Engineer: The target is a DUF4248 domain-containing protein from Prevotellaceae: MNDFKIRPYTKKELALFYFPTADPHVAVNRLMSWVNRCKPLHKALLGQGYQKTSKWLSPREVKLITDHLGEP

The starting binder is a nanobody: QVQLQESGGGLVQAGGSLRLSCTTSGFTNGDYEISWFRQAPGEEREFVGRIRVVSGVTRYADSVKGRFTISRDNAKNTFYLQMNSLKTEDTAVYYCAARDIPSSTTYWGQGTQVTVSS

Co-folded model of the target and the binder:
Amino acid sequence: MNDFKIRPYTKKELALFYFPTADPHVAVNRLMSWVNRCKPLHKALLGQGYQKTSKWLSPREVKLITDHLGEP
Amino acid sequence: QVQLQESGGGLVQAGGSLRLSCTTSGFTNGDYEISWFRQAPGEEREFVGRIRVVSGVTRYADSVKGRFTISRDNAKNTFYLQMNSLKTEDTAVYYCAARDIPSSTTYWGQGTQVTVSS
């Protein structure tokens, strides 16, 4: 699957790239758990103005996530 | 303690097939990816492919796409690299590695030699 590109995504959209067969709610929770547990990623996101409550991820936030967790 | 052991390497003729195994132990959850790398003498270690344990999602290097396939056994503690249409350029020591995705800690196997003769 090669639809993934660095661009804006909702958290749900990005999570479904990482967990394509999971229920969307489970996928989001799992991805956000990875983000919270990866301390260097979490710090880098906060430094970019990341909002835990936002539904959207900027291309910069998406790049940070994929740099630390690997591409989907 | 996480441990990985490769097996199945050997000598094979060009055009042939070989299946490598990576037997894993010590995992506490499925938040790992299993990757295959290879290294020929005098060259840098090269990514071959990976599988995300929880999702089963795979990715491959362009040089092996369509020829190599990663799979997992039914017992879920052994991962395979099926190598088809082998070329002399595929000659290398093959390593499996497990990366804990949240922490980025990586564990490596010892490697298994694959030699492809013309």

How does it sit, numbering each chain sequentially rather than by an antibody scheme?

Analyst: All structures and binding effects here are computed predictions, not measurements. In CDR1, Asp31 hydrogen-bonds to and rests against target Trp34, and forms a salt bridge with target Arg37. In CDR2, Arg52, Val54, Ser55 and Val57 lie against target Tyr18, Arg30, Phe19 and Pro20 respectively, while Arg59 pairs with target Glu71. In CDR3, Ile101 covers target Trp34 and Leu69, and Pro102 covers target Trp34 and Arg37. The target's backbone accepts hydrogen bonds at Glu71 from binder Arg50, and at Leu69 from binder Arg52 and Arg99.

Engineer: Each step edits the template, our best binder so far. What about aspartate in place of Glu33 and serine in place of Arg99?

Analyst: The pair ranks higher and becomes the template. Position 33 has no stable contact either way. Ser99 gives up the bond to target Leu69, and CDR2 packing against target Tyr18, Phe19 and Pro20 recedes. Those losses don't explain the gain, and neither edit can be credited alone.

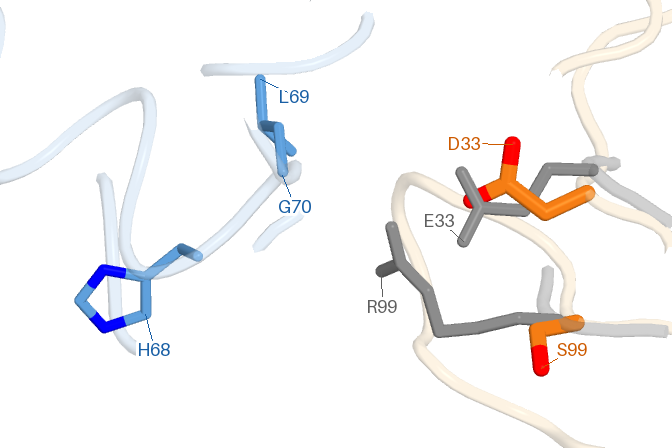
Serine in place of Arg99 and aspartate in place of Glu33, with old side chains gray, new ones orange, and target His68, Leu69 and Gly70 blue. In every panel, a dashed line is a polar contact in that particular model; a bond that most other predictions lack is treated as absent in the text.

Engineer: And glutamate in place of Asp31?

Analyst: Computed binding goes down. In this template, Asp31 bridges target Arg30 and Arg37. Glutamate keeps target Trp34 and Arg37 but loses Arg30, suggesting that the shorter acid places its charge better between the arginines.

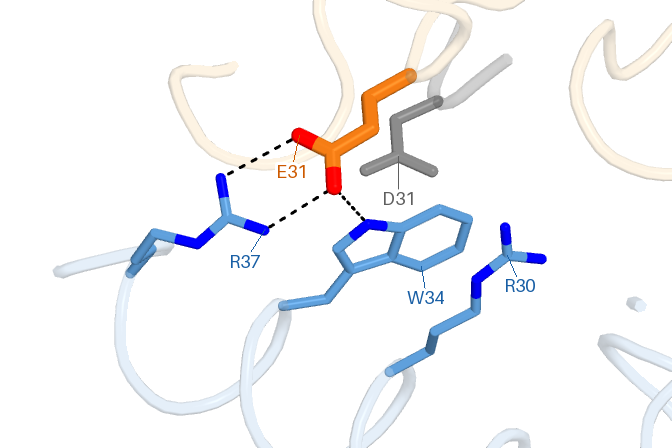
Glutamate in place of Asp31, with target Arg30, Trp34 and Arg37.

Engineer: What does methionine in place of Arg52 do?

Analyst: It ranks far lower. Arg52 hydrogen-bonds to the backbone of target Leu69, and the variant has no reliable predicted placement. Methionine's side chain cannot donate that bond, which may be why.

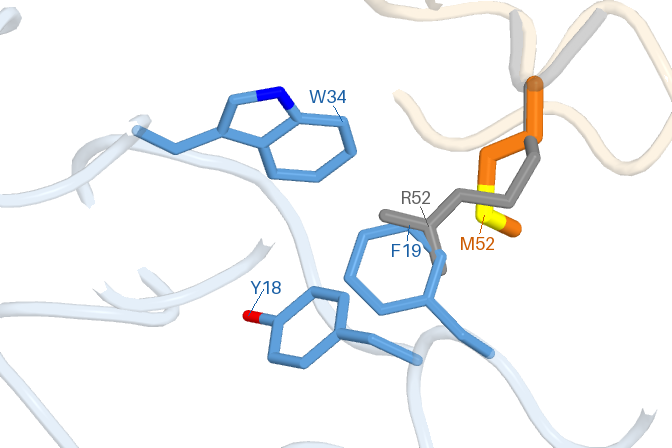
Methionine in place of Arg52, old binder overlaid on the new pose, with target Tyr18, Phe19 and Trp34.

Engineer: How about phenylalanine in place of Pro102 with glutamate in place of Thr105?

Analyst: That design is far less likely to bind, by the model. Pro102 sat against target Trp34 and Arg37, while Thr105 had no lasting contact. The new pose is too uncertain to assign contacts.

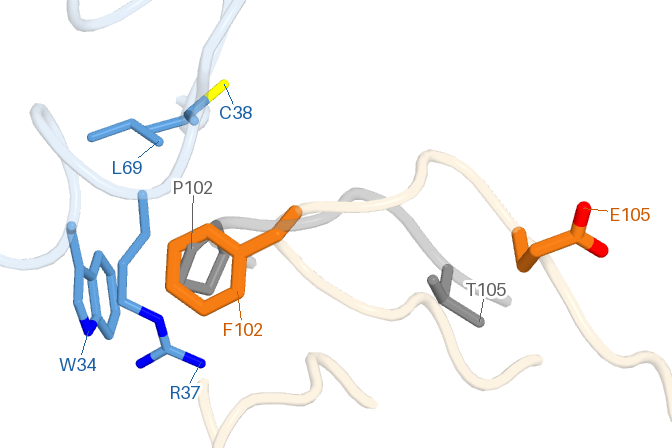
Phenylalanine in place of Pro102 and glutamate in place of Thr105, with target Trp34 and Arg37.

Engineer: And phenylalanine in place of Pro102 alone?

Analyst: It also ranks far lower, without a dependable pose, so this edit suffices for the drop. Proline's compact ring probably fits against target Trp34 while restraining CDR3. Phenylalanine adds bulk and removes that restraint.

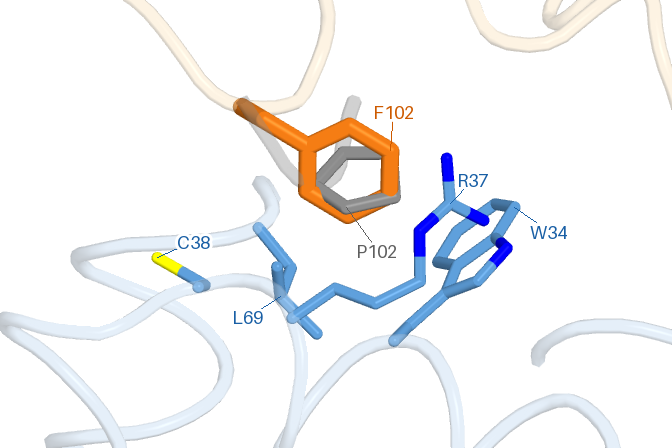
Phenylalanine in place of Pro102, with target Trp34, Arg37, Cys38 and Leu69.

Engineer: What if methionine in place of Arg52 accompanies phenylalanine in place of Pro102?

Analyst: Computed binding falls sharply, and the placement is uncertain. Neither edit compensates for the other.

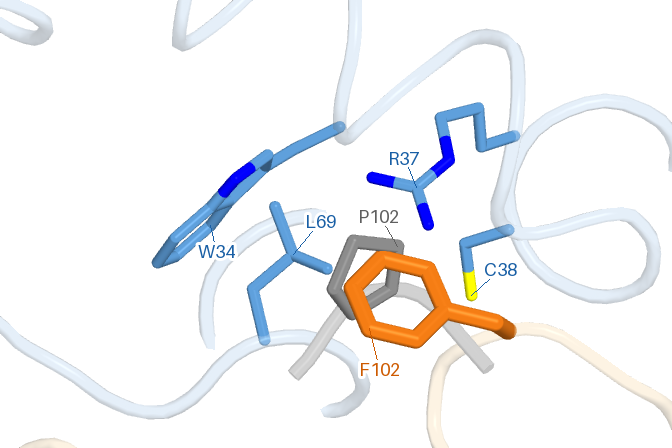
Phenylalanine in place of Pro102, near target Trp34 and Arg37.

Engineer: What about leucine in place of Ile101?

Analyst: It ranks far lower. Isoleucine spans target Trp34 and Leu69, whereas leucine reaches only Trp34, although binder Arg52 regains packing against target Tyr18. The two side chains are isomers, so where they branch seems to matter beyond simply being hydrophobic.

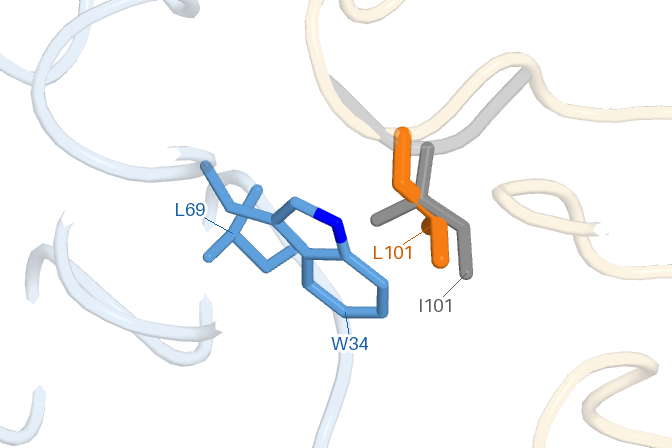
Leucine in place of Ile101, with target Trp34 and Leu69.

Engineer: And serine in place of Arg52?

Analyst: Binding becomes far less likely, by the model, and no clear pose emerges. Serine can donate a hydrogen bond but is probably too short to reach target Leu69 as arginine does.

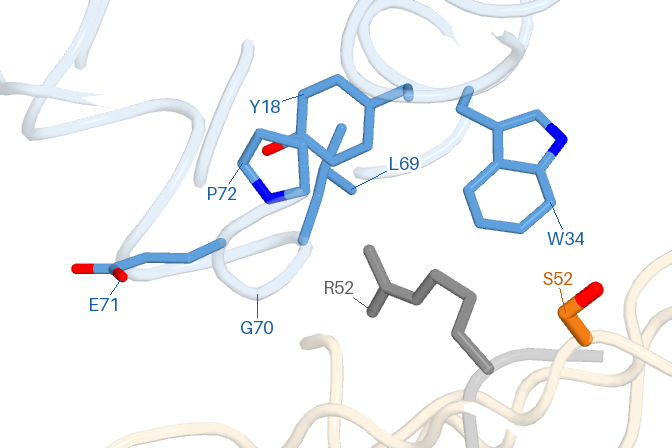
Serine in place of Arg52, with target Tyr18, Trp34 and Leu69 through Pro72.

Engineer: What happens with glutamate in place of Asp31 and glycine in place of Pro102?

Analyst: Computed binding drops steeply, leaving the pose unresolved. Both original residues touch target Trp34 and Arg37. Glutamate alone already ranks lower, and glycine may add to that by removing packing surface and loosening the loop.

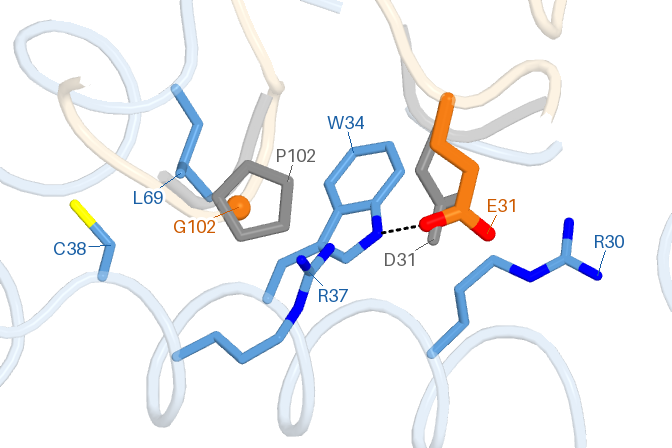
Glutamate in place of Asp31 and glycine in place of Pro102, with target Arg30, Trp34 and Arg37.

Engineer: How about methionine in place of Ser55 and glycine in place of Arg59?

Analyst: They rank far lower, with no trustworthy placement. Ser55 only grazed target Tyr18 and Pro20, while Arg59 paired with target Glu71 and bonded to the backbone of target Pro72. Losing those links is a plausible cause, though methionine's bulk could contribute.

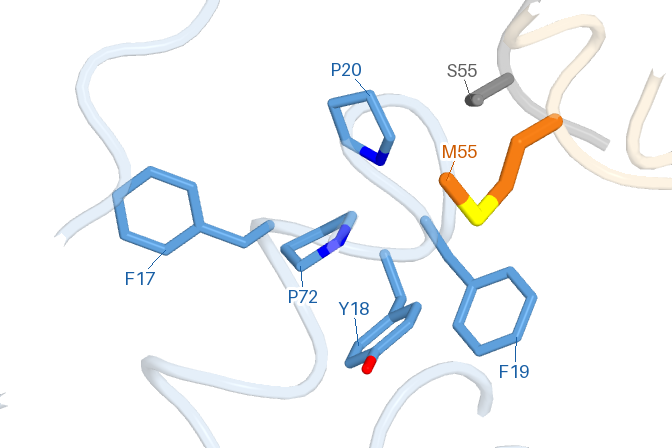
Methionine in place of Ser55, with target Phe17 through Pro20 and Pro72.

Engineer: And glycine in place of Ser104?

Analyst: Computed binding goes up, and the edit joins the template. Neither residue holds a contact with the target, so contacts offer no explanation. Glycine might let CDR3 turn more comfortably.

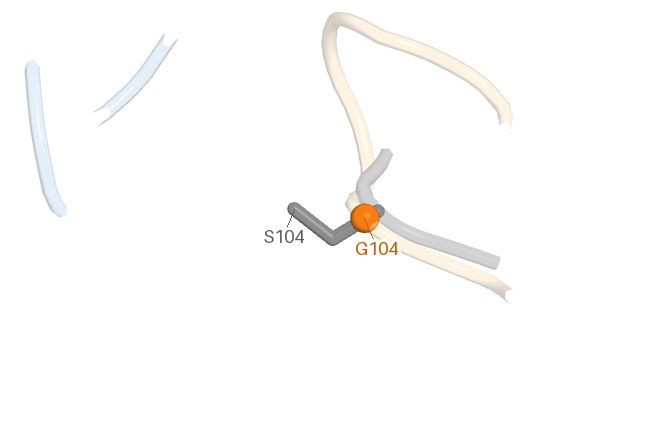
Glycine in place of Ser104, with no target residue near enough to draw.

Engineer: What about glutamate in place of Asp31 with asparagine in place of Arg52?

Analyst: This step ranks far lower, and its pose is unreliable. It lengthens the acid between the target's arginines and shortens the donor to target Leu69, so both may be mismatched in reach.

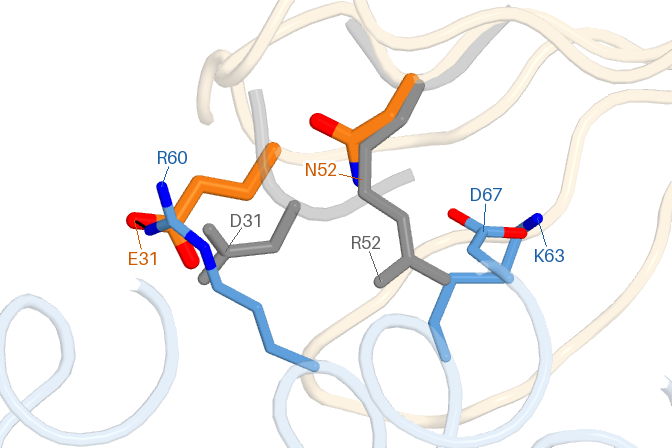
Glutamate in place of Asp31 and asparagine in place of Arg52, old binder overlaid on the new pose, with target Arg60, Lys63 and Asp67.

Engineer: And lysine in place of Arg50 with tryptophan in place of Ile101?

Analyst: The model makes binding far less likely and settles on no pose. Arg50 bonded to the backbone of target Glu71, which lysine may not reproduce. Tryptophan may crowd isoleucine's space by target Trp34 and Leu69. The effects can't be separated.

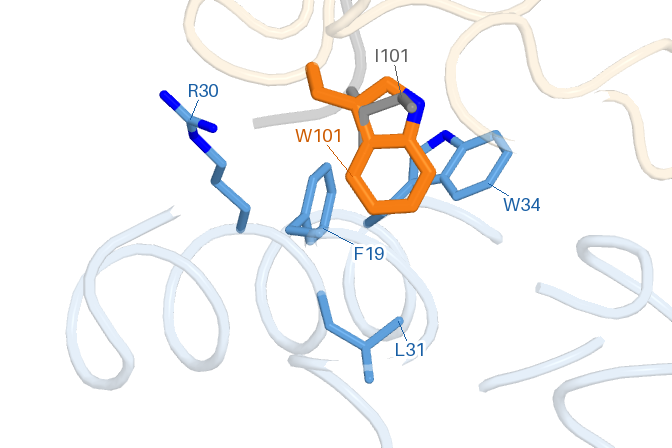
Tryptophan in place of Ile101, old binder overlaid on the new pose, with target Phe19, Arg30, Leu31 and Trp34.

Engineer: What do aspartate in place of Gly30 and serine in place of Val54 do?

Analyst: The design is more likely to bind, by the model, and both enter the template. Asp30, like glycine, only brushes target Arg30. Ser54 keeps valine's packing against target Phe19 and Trp34 but not Arg30. A more polar, negative neighborhood may suit that arginine, though no new salt bridge appears and neither edit is isolated.

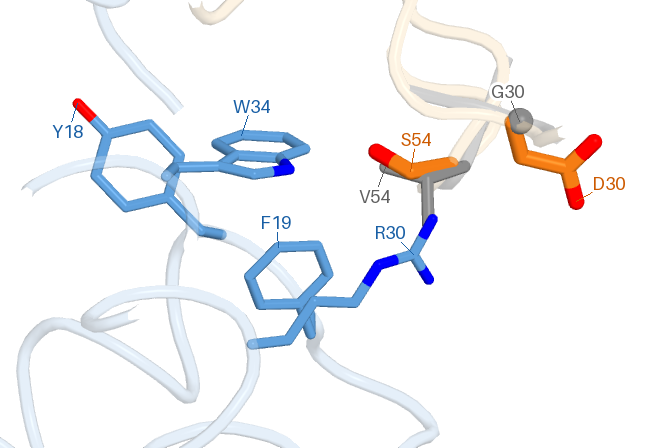
Serine in place of Val54 and aspartate in place of Gly30, with target Tyr18, Phe19, Arg30 and Trp34.

Engineer: How about tyrosine in place of Asp31 and alanine in place of Ile101?

Analyst: Computed binding goes far down. Tyr31 lies against target Phe19, Arg30 and Trp34 and hydrogen-bonds to Arg30, but aspartate's salt bridges and its bond to Trp34 are gone. Ala101 retains only target Leu69. Elsewhere, binder Arg52 gains packing against target Tyr18 and a bond to target Glu71's backbone, binder Ser54 bonds to target Tyr18's backbone, and binder Arg59 releases target Pro72. The new contacts apparently can't replace the lost ones.

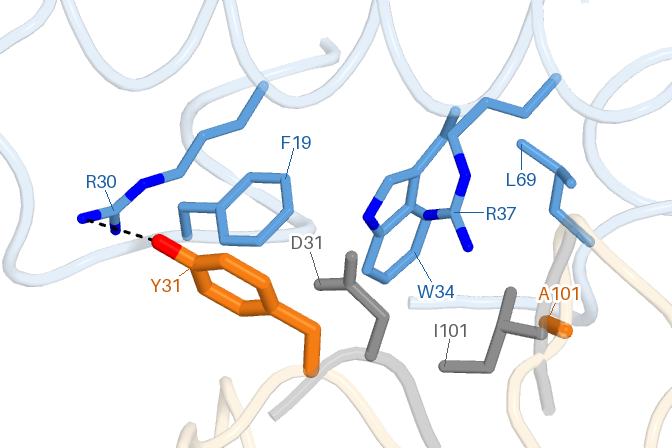
Tyrosine in place of Asp31 and alanine in place of Ile101, with target Phe19, Arg30, Trp34, Arg37 and Leu69.

Engineer: And asparagine in place of both Asp30 and Arg52?

Analyst: That ranks far lower, with no convincing placement. Asp30 only skimmed target Arg30, so losing arginine's reach to target Leu69 seems the likelier cause, in line with the other edits at position 52.

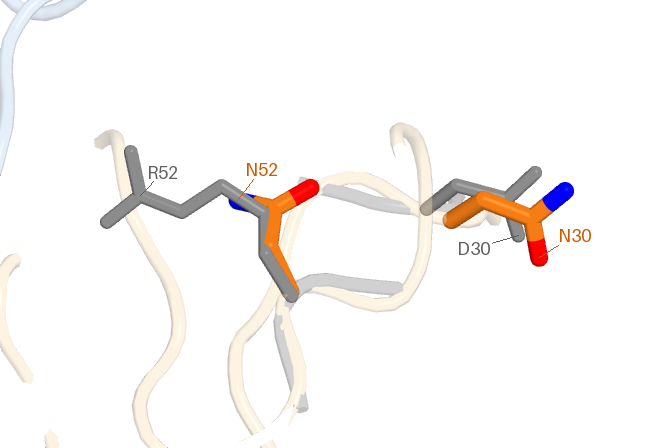
Asparagine in place of Arg52 and Asp30, old binder overlaid on the new pose, with no target residue near enough to draw.

Engineer: What does phenylalanine in place of Pro102 do on this template?

Analyst: Computed binding again falls steeply, and the pose is uncertain. Proline's fit against target Trp34 and Arg37 still seems important with Gly104 in the loop.

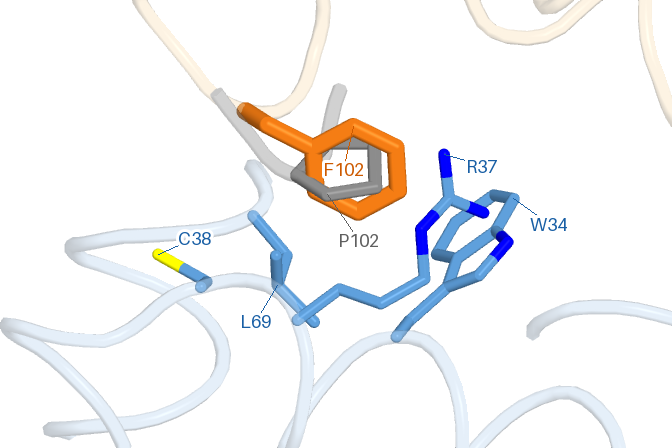
Phenylalanine in place of Pro102, beside target Trp34, Arg37, Cys38 and Leu69.

Engineer: And leucine in place of Asp31?

Analyst: It ranks far lower and cannot be placed reliably. Leucine branches like aspartate but cannot pair with the target's arginines or hydrogen-bond to target Trp34, which suggests that the carboxylate itself matters.

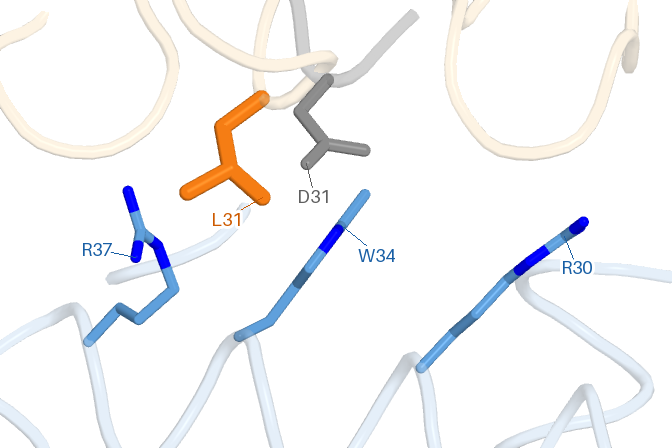
Leucine in place of Asp31, with target Arg30, Trp34 and Arg37.

Engineer: What about methionine in place of Arg52 on this template?

Analyst: It remains far less likely to bind, by the model, with no settled pose. Length without a donor for target Leu69's backbone appears insufficient.

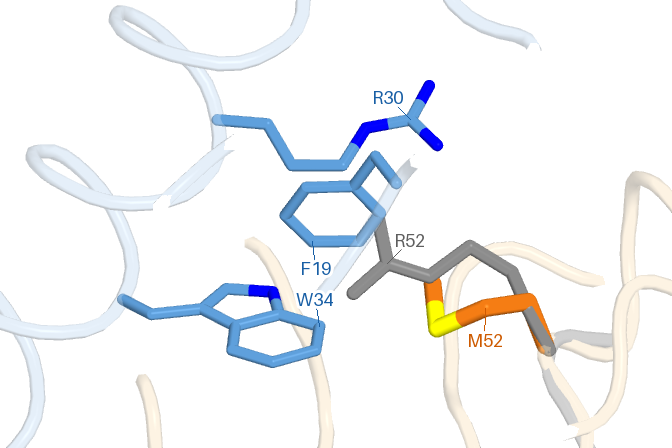
Methionine in place of Arg52, old binder overlaid on the new pose, with target Phe19, Arg30 and Trp34.

Engineer: Which design is best overall?

Analyst: The template carrying Asp30, Asp33, Ser54, Ser99 and Gly104 ranks far higher than the start, with a confidently predicted interface: QVQLQESGGGLVQAGGSLRLSCTTSGFTNDDYDISWFRQAPGEEREFVGRIRVSSGVTRYADSVKGRFTISRDNAKNTFYLQMNSLKTEDTAVYYCAASDIPSGTTYWGQGTQVTVSS

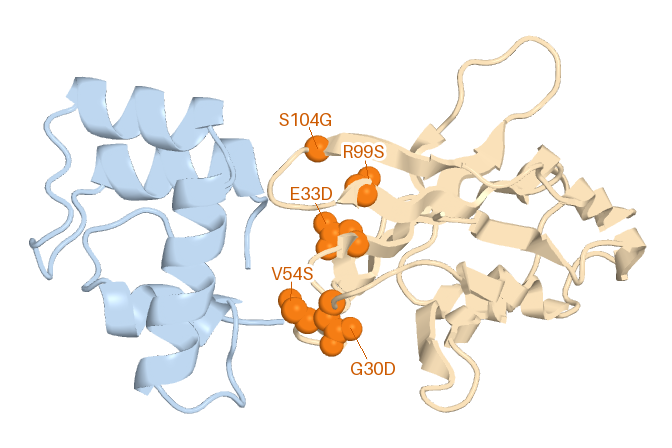
The whole final complex, target pale blue and binder pale orange, with side chains that differ from the start as orange spheres.

Engineer: So what does this target want from a binder?

Analyst: The predictions favor surrounding the target's helical Trp34 with closely fitted side chains. Binder Asp31 supplies a short acid that bonds to it and bridges target Arg30 and Arg37. Binder Ile101 provides a beta-branched hydrophobe that also reaches target Leu69, Pro102 a compact, rigid ring, and Ser54 a small side chain beside target Phe19. Toward the target's C-terminus, they favor long, positive donors: binder Arg52 for the backbone of target Leu69 and, less certainly, binder Arg59 for target Glu71 and Pro72.

On the binder, they disfavor a longer acid or a hydrophobe at 31, a short or nonpolar residue at 52, altered branching at 101 and aromatic bulk at 102. Every higher-ranking step leaves those positions intact.